Fitting a Helical Minibinder to UPF0237 Protein ENN33_10635

How does a small helical protein cover exposed aromatic and methionine side chains while also satisfying the charged groups around them? That is the problem posed by this site on UPF0237 protein ENN33_10635 from Ignavibacteria, where a face of strands is bordered by loops and helices. Every structure and binding outcome here is computed, and nothing has been measured.

Target sequence: MEKFPADDSTPASNELAEGRVIITSFGLNEPGIVAAITKSLSEAKCDIQDISQKLMEEFFTMIMIVDITNSPKDFKELQQELKEVAEKLNIKIYLQHEDVFRMMHRL

Starting binder, 83 residues: SEEAARKERARRWLLSFARQAFARASRGLAEGRRESPALFASVREFGRNIADIFEYIMENMPDVLTGDDLRELARMERFLRAQ

Here is the predicted structure of the unmutated complex.
């Protein structure tokens, strides 16, 4: 039996501001990358709950756990803003919903 | 030389990173296909993001990688984009 309550909203990707997202960054290391990313998230009122950064030679990689529940911006708007930050820094930044990330990492 | 040693460390790290990311994406696609269309669609998006990282590596770091490395990354990229 597949029963959904009649008045439950089906989450739309543009309306998902209720949970945690994983933000992955990768590229050539430059000063100011972390500052630029965290500034963008802070201005969007996101709560940064964890940061795991690894520098390997000239490469930068970072994984962040971020709660976007209270952000006035939805997942897609944040994705576009961080894409613009990524282009300016010549790195890659991607957002994933937490459940996708957990499945990918065999939690 | 020190430069050659540094490049080899970078090469090994990049390939390890790429192979692990590919394995995770491939596993997620297989599991998502079994679980649900919605979860599979989300994993496909992750796979495209990983493919973008492979493209970035090939475009920005080709002199660190061998020709065989580049062919391996290109195969992995094509696979992820085709899903």

Each round mutates the parent, meaning the best design so far. Mutated residues always belong to the binder, and the partners they touch belong to the target.

Problem 1. Threonine goes in place of Arg9, which forms a salt bridge from the binder's first helix to target Glu57, and phenylalanine in place of Ile53, which rests on Phe26, Lys92 and Tyr94 from the second helix. How is the predicted thermodynamic favourability of binding affected?

Solution. It falls sharply, and no reliable complex emerges. Lost charge pairing or crowding by the ring could be responsible.

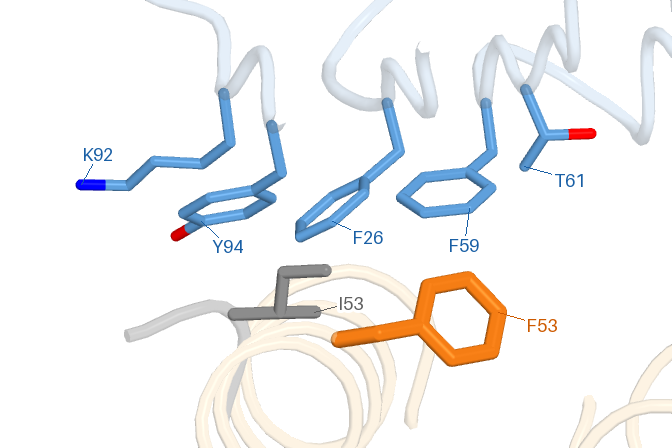
Phenylalanine in place of Ile53 near target Phe26, Lys92 and Tyr94, with the old side chain gray, the new orange and the target blue. Only one of the repeated predictions is pictured each time, with dashes for its possible hydrogen bonds; some don't hold up in repeat predictions, and the text doesn't count them.

Problem 2. Glutamate goes in place of Arg9, the partner of Glu57, and phenylalanine in place of Tyr56. This tyrosine contacts target Phe26, Gly27, Asn90, Ile91 and Lys92 and hydrogen-bonds to the Leu28 and Asn90 backbone. How does the variant stack up against the parent on predicted binding?

Solution. Far behind, with its placement uncertain. Glutamate would repel Glu57, and phenylalanine lacks the hydrogen-bonding hydroxyl; either may matter.

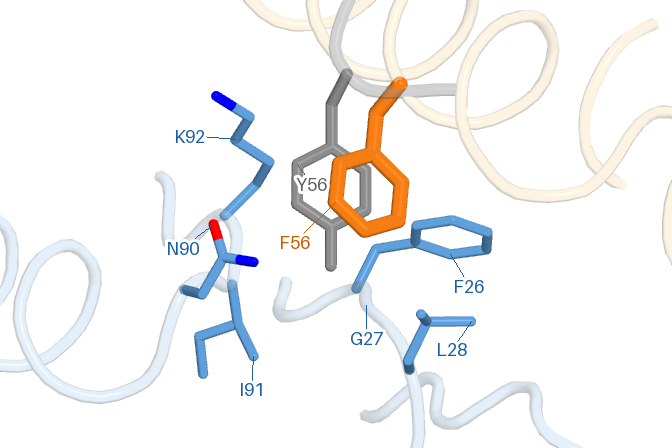
Phenylalanine in place of Tyr56, near target Phe26, Leu28 and Asn90.

Problem 3. Histidine goes in place of Arg9, opposite Glu57, and tyrosine in place of Ile53, over Phe26, Lys92 and Tyr94. How does this alter modelled recognition of the target?

Solution. Recognition worsens greatly, leaving no dependable pose. Histidine is short and mostly neutral, and tyrosine may be too bulky here.

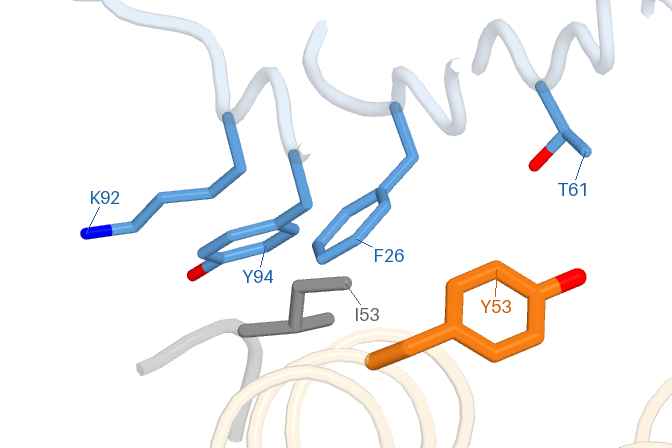
Tyrosine in place of Ile53, near target Phe26, Lys92 and Tyr94.

Problem 4. This round puts histidine in place of Arg6 (salt-bridged to Glu58), methionine in place of both Leu14 (on Phe26 and Phe59) and Leu39 (on Met103), and leucine in place of Glu45 (hydrogen-bonded to Gln79). Is predicted binding stronger or weaker?

Solution. Much weaker. The variant cannot be placed with confidence, so the cause is unclear, though polar links are given up along with the leucines' shape.

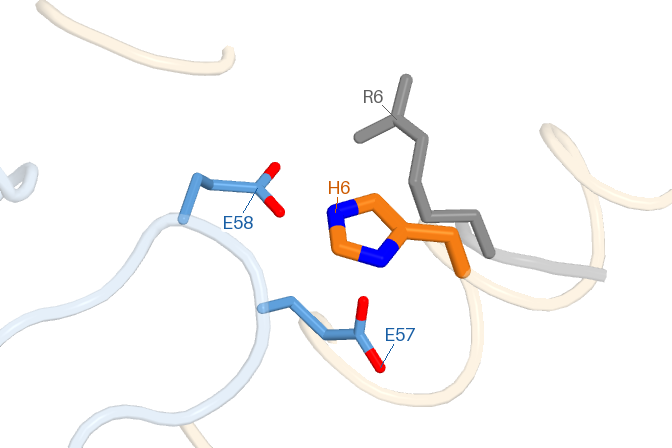
Histidine in place of Arg6 near target Glu57 and Glu58, overlaid on the parent's pose.

Problem 5. Isoleucine goes in place of Asn49, which lies against target Tyr94. What is the net effect on predicted binding?

Solution. A net loss. Ile49 still touches Tyr94. Elsewhere, binder Leu14 leaves Phe26, and binder Glu31 trades its Arg106 salt bridge for contact with Leu107. The contacts offer no clear explanation, but extra hydrophobicity here does not pay.

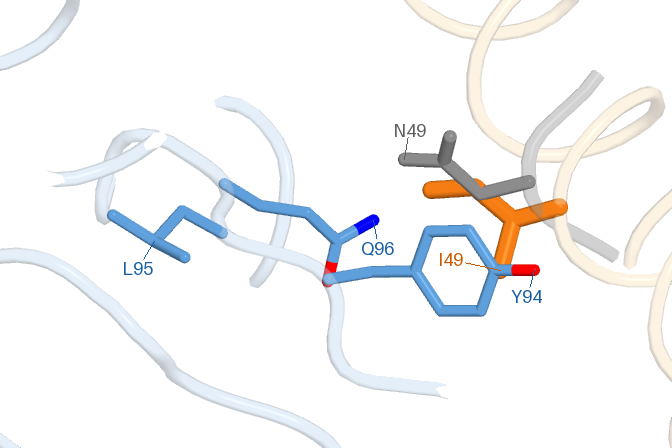
Isoleucine in place of Asn49, near target Tyr94, Leu95 and Gln96.

Problem 6. Leucine goes in place of Arg9, the salt-bridge partner of Glu57. How is the computed favourability of binding affected?

Solution. It goes down. Leu9 settles against target Met56, which apparently does not repay the lost charge pair. This mutation stands alone, so it gives direct evidence for arginine here.

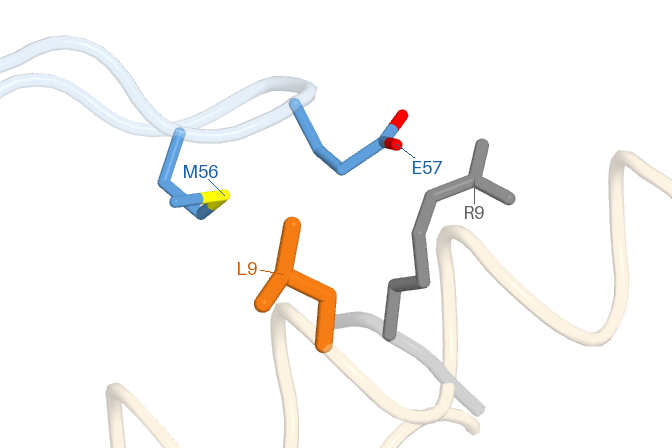
Leucine in place of Arg9, near target Met56 and Glu57.

Problem 7. This round puts histidine in place of Arg6 (paired with Glu58), isoleucine in place of Arg24 (on Met104 and His105), serine in place of Glu31 (paired with Arg106) and methionine in place of Phe46 (on Gln96 and Met104). Where does predicted binding stand against the parent's?

Solution. Far behind. His6 hydrogen-bonds to Glu57, Ile24 keeps only Met104, Ser31 finds no lasting partner, and Met46 retains the old ring's neighbours. Losing salt bridges at both ends of the site may contribute.

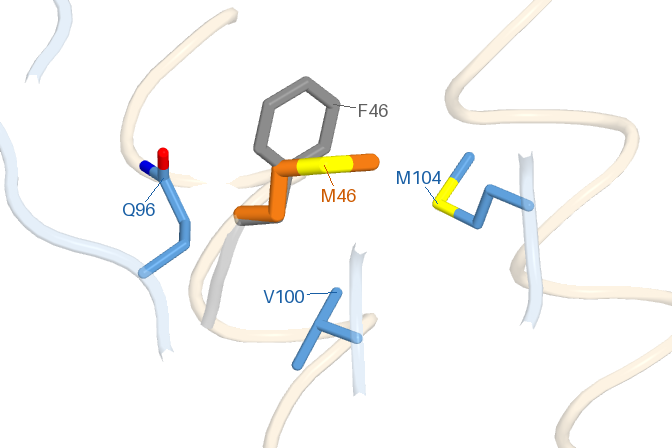
Methionine in place of Phe46, near target Gln96, Val100 and Met104.

Problem 8. Tryptophan goes in place of Phe46, which touches Gln96 and Met104, and valine in place of Ile57, which touches Phe26. How does modelled recognition change?

Solution. It worsens. Trp46 keeps Met104 but loses Gln96, Val57 stays on Phe26, and binder Trp13 gains Lys54. The double ring may fit poorly, or the shorter valine may cover Phe26 less well.

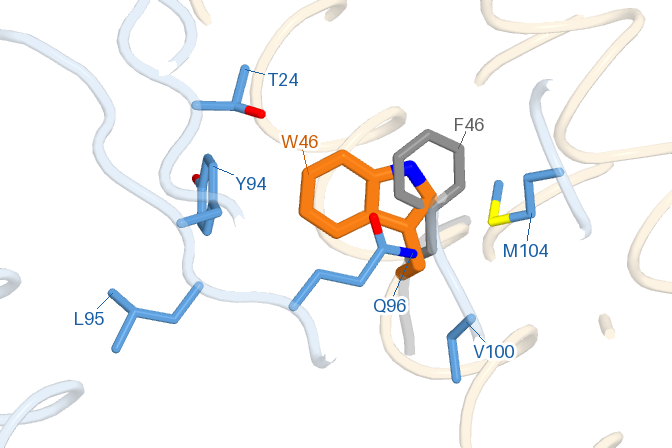
Tryptophan in place of Phe46, near target Tyr94, Gln96 and Met104.

Problem 9. This round puts leucine in place of Arg24 (on Met104 and His105), tryptophan in place of Arg27 (hydrogen-bonded to the Met104 backbone, but near positive Arg106), alanine in place of Ser42 (grazing Val100) and histidine in place of Asn49 (on Tyr94). Is binding expected to be stronger or weaker?

Solution. Much weaker, with no trustworthy pose. Any relief of charge repulsion seems outweighed, perhaps because the arginines' reach and hydrogen bonding suit the target's tail.

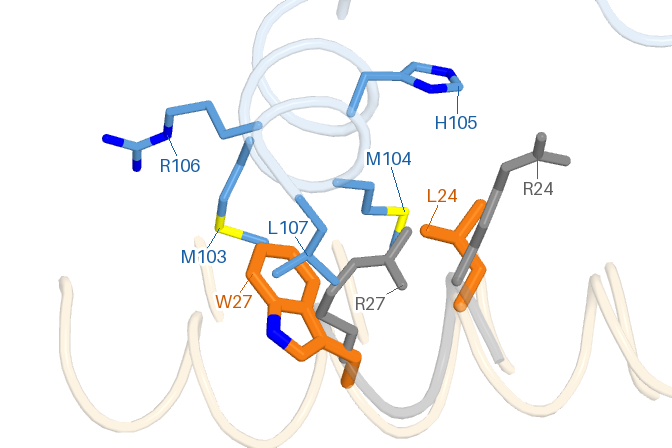
Tryptophan in place of Arg27 and leucine in place of Arg24, near target Met103 through Leu107.

Problem 10. Tyrosine goes in place of Phe46, which sits against Gln96 and Met104. What is the net effect on predicted binding?

Solution. A net gain, and this variant becomes the parent. Tyr46 keeps both neighbours and adds Tyr94. A hydroxyl probably suits these partly polar surroundings while preserving the ring's fit. The binder's Leu14 contact with Phe26 and Glu31 bridge to Arg106 lapse, as in round 5, so those losses alone do not decide an outcome.

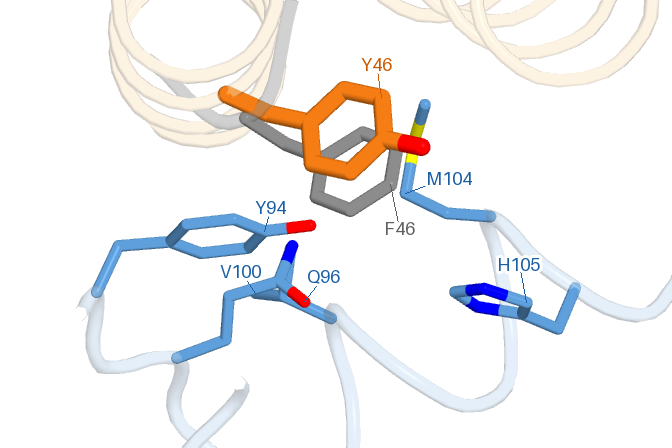
Tyrosine in place of Phe46, near target Tyr94, Gln96, Met104 and His105.

Problem 11. Tyrosine goes in place of Arg24, which lies along Met104 and His105, and asparagine in place of Glu45, which hydrogen-bonds to Gln79. How is the predicted favourability of binding affected?

Solution. It drops steeply. Tyr24 keeps both neighbours and adds packing and a backbone hydrogen bond with Phe101. Asn45, however, loses Gln79, probably by being too short, and binder Tyr46 leaves Tyr94. New contacts at one position do not guarantee a better design.

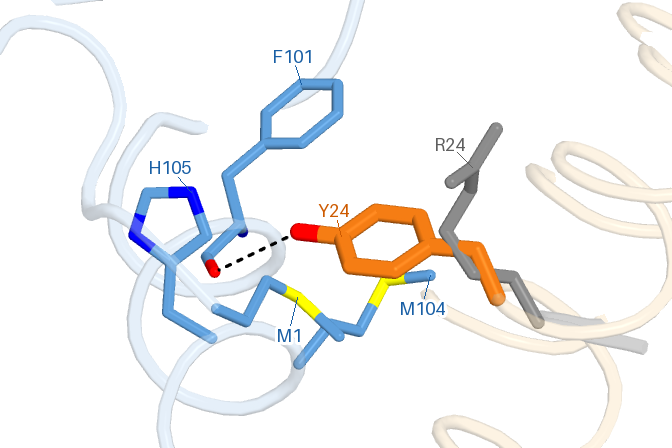
Tyrosine in place of Arg24, near target Phe101, Met104 and His105.

Problem 12. This round puts tyrosine in place of both Arg9 (paired with Glu57) and Leu14 (on Phe59), and arginine in place of both Ala10 (on Glu57 and Phe59) and Gly28 (brushing Met104 and Leu107). How does the variant compare with the parent on computed binding?

Solution. Far behind. Tyr9 touches Met56, Arg10 touches Met56 and Glu57, Tyr14 keeps Phe59, and Arg28 meets Met104. The binder shifts, its Trp13 leaving Phe26 and Thr61 and its Arg24 leaving Met104. The added bulk may pry the first helix out of position.

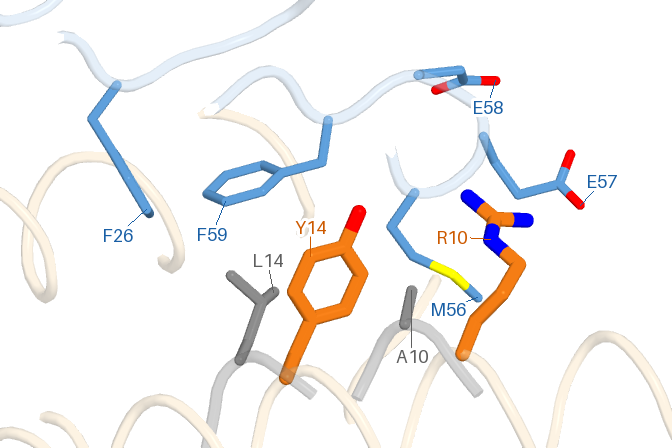
Arginine in place of Ala10 and tyrosine in place of Leu14, near target Met56, Glu57 and Phe59.

Problem 13. Serine goes in place of Ala10, which touches Glu57 and Phe59, and threonine in place of Ile50, which only skims Tyr94. How does modelled recognition change?

Solution. It improves, and both mutations carry forward. Ser10 hydrogen-bonds to Glu58 and still touches Phe59, while Thr50 has no stable partner. Binder Leu14 regains Phe26, and binder Tyr46 exchanges Tyr94 for packing and a hydrogen bond with His105. A small hydroxyl group plausibly suits the acidic loop, though neither mutation is tested alone.

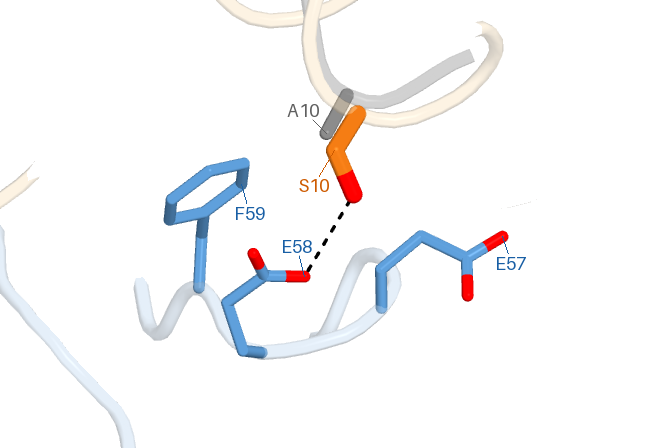
Serine in place of Ala10, near target Glu57, Glu58 and Phe59.

Problem 14. Glutamate goes in place of Tyr56, which nestles among target Phe26, Gly27 and Asn90 through Lys92 and bonds to the Leu28 and Asn90 backbone. Is predicted binding stronger or weaker?

Solution. Much weaker, and no convincing complex forms. Glutamate removes the ring and brings charge to a snug site. Round 2 also lacks this tyrosine's hydroxyl, so its backbone hydrogen bonds may be important.

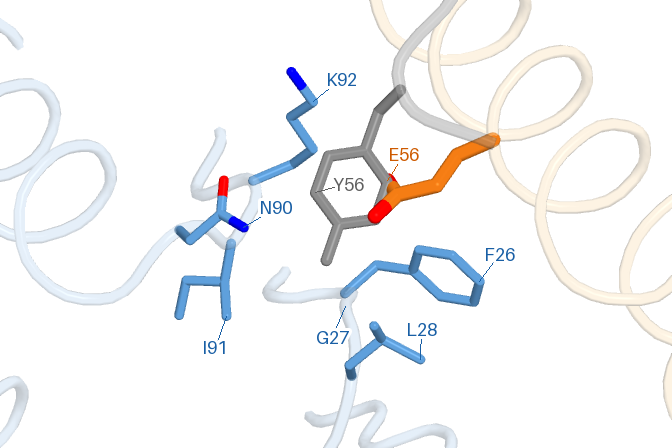
Glutamate in place of Tyr56, near target Phe26, Leu28, Asn90 and Lys92.

Problem 15. This round puts alanine in place of Arg6 (now just grazing Glu57), leucine in place of Arg9 (paired with Glu57), methionine in place of Phe17 (on Phe26) and phenylalanine in place of Tyr46 (on Gln96 and Met104, and bonded to His105). What is the net effect on predicted binding?

Solution. A large net loss. Ala6 and Met17 contact much as before, Leu9 turns to Met56, and Phe46 keeps its packing without the hydrogen bond. Binder Ser10 loses Glu58 and Phe59, and binder Trp13 loses Phe26, despite new contacts with Lys54, Tyr94 and Leu28 elsewhere. Rounds 6 and 10 make Leu9 and Phe46 likely contributors.

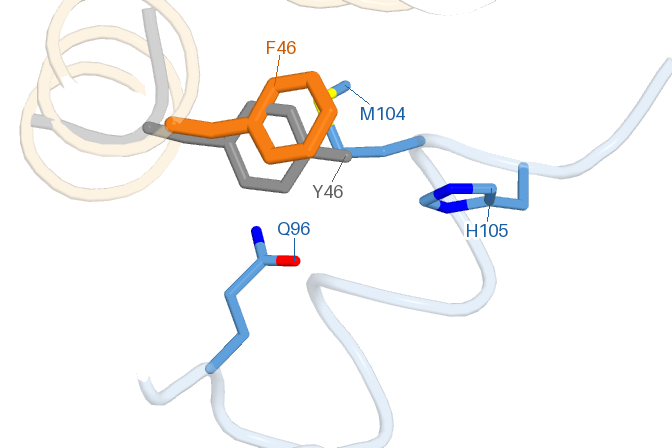
Phenylalanine in place of Tyr46 near target Gln96, Met104 and His105, with the parent overlaid on the new pose.

Problem 16. This round puts tyrosine in place of Phe17 (on Phe26), glycine in place of Ala21 (no regular contact), phenylalanine in place of Leu39 (on Met103) and alanine in place of Met61 (on Phe26, Leu28 and Phe59). How is the computed favourability of binding affected?

Solution. It goes up, and all four mutations enter the parent. Phe39 spreads across Leu16, Asp99, Val100 and Met103. Tyr17 keeps Phe26, Gly21 stays out of contact, and Ala61 keeps only Phe59. Binder Asp52 gains a hydrogen bond to Tyr94, while binder Ser10 leaves Phe59. Fuller coverage by Phe39 is a plausible reason, but it is not isolated.

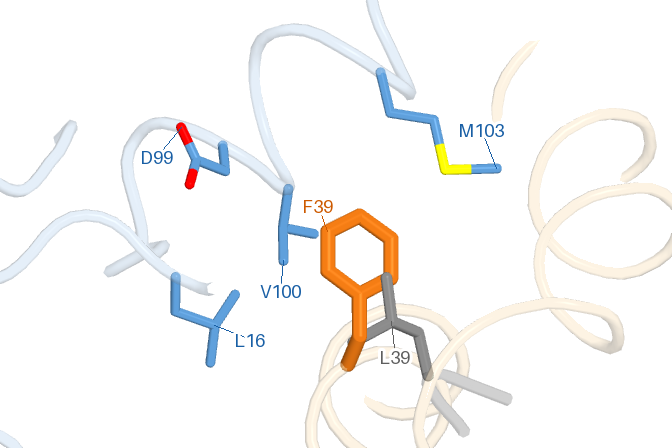
Phenylalanine in place of Leu39, near target Leu16, Asp99, Val100 and Met103.

Problem 17. This round puts leucine in place of both Arg27 (bonded to the Met104 and Arg106 backbone, and touching Leu107) and Ile53 (on Phe26, Lys92 and Tyr94), methionine in place of Glu31 (paired with Arg106) and glutamine in place of Asn60 (bonded to Asn90). How does predicted binding stack up against the parent's?

Solution. Behind it. Leu27 and Met31 touch only Leu107, Leu53 keeps only Phe26, and Gln60 preserves the Asn90 bond. Binder Tyr46 loses His105, and target Tyr94 swaps its bond with binder Asp52 for one with the backbone of binder Asn49. Nonpolar contact probably cannot replace the polar links to the tail.

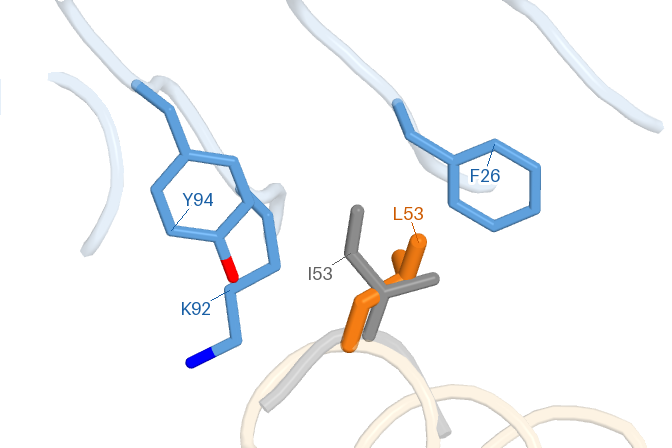
Leucine in place of Ile53, near target Phe26, Lys92 and Tyr94.

Problem 18. Lysine goes in place of Arg6, which touches Glu57 and forms a salt bridge with Glu58. How does modelled recognition change?

Solution. It is essentially unchanged, so the parent stays. Lys6 touches Glu57 without bridging to Glu58, and binder Arg9 moves its packing from Glu57 to Met56. Positive charge near the acidic loop may be enough here.

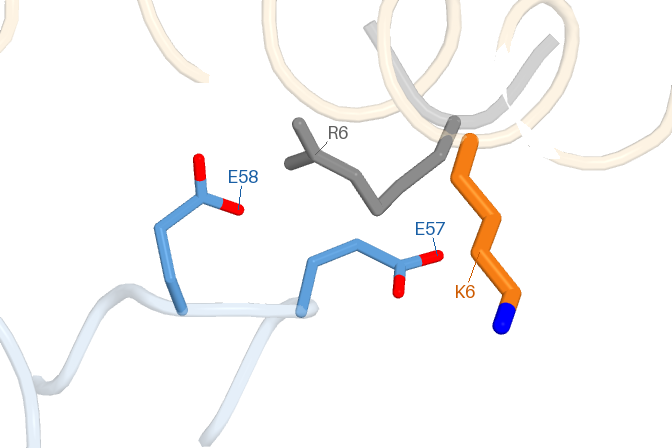
Lysine in place of Arg6, near target Glu57 and Glu58.

The best design comes from round 16. It carries Ser10, Tyr17, Gly21, Phe39, Tyr46, Thr50 and Ala61, has a confidently modelled interface, and is predicted to bind far better than the starting binder.

Final sequence: SEEAARKERSRRWLLSYARQGFARASRGLAEGRRESPAFFASVREYGRNTADIFEYIMENAPDVLTGDDLRELARMERFLRAQ

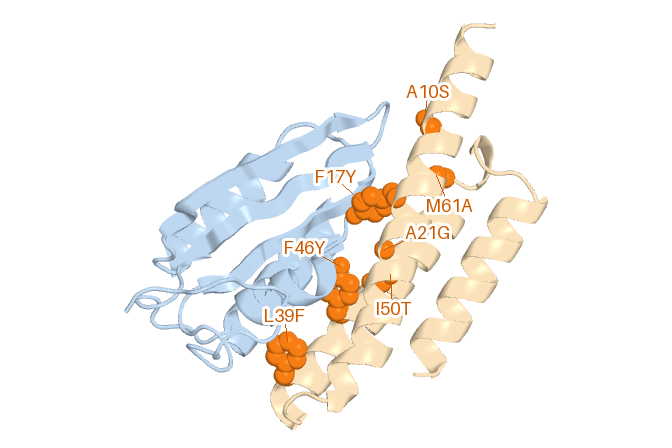
The final complex, with the target pale blue, the binder pale orange and side chains that differ from the start as orange spheres.

At the centre, the predictions favour covering target Phe26 and Phe59 with aromatic and branched side chains, supplied by binder Trp13, Leu14, Tyr17, Ile53 and Ile57. Beside them, binder Tyr56 combines ring packing with backbone hydrogen bonds. Over the target's final helix, they favour tyrosine at binder position 46 and, less certainly, phenylalanine at 39.

At the edges, they favour polar partners: binder Arg9, a small Ser10 and arginine or lysine at 6 for target Glu57 and Glu58; binder Arg24, Arg27 and Glu31 for the target's tail; and binder Glu45 for Gln79. The evidence is most direct for Arg9, Tyr46 and Tyr56, since most other positions change only in groups. The predictions discourage trading these polar links for hydrophobic contact, putting glutamate at 56 or isoleucine at 49, and, more tentatively, adding bulk at 10, 14 or 53.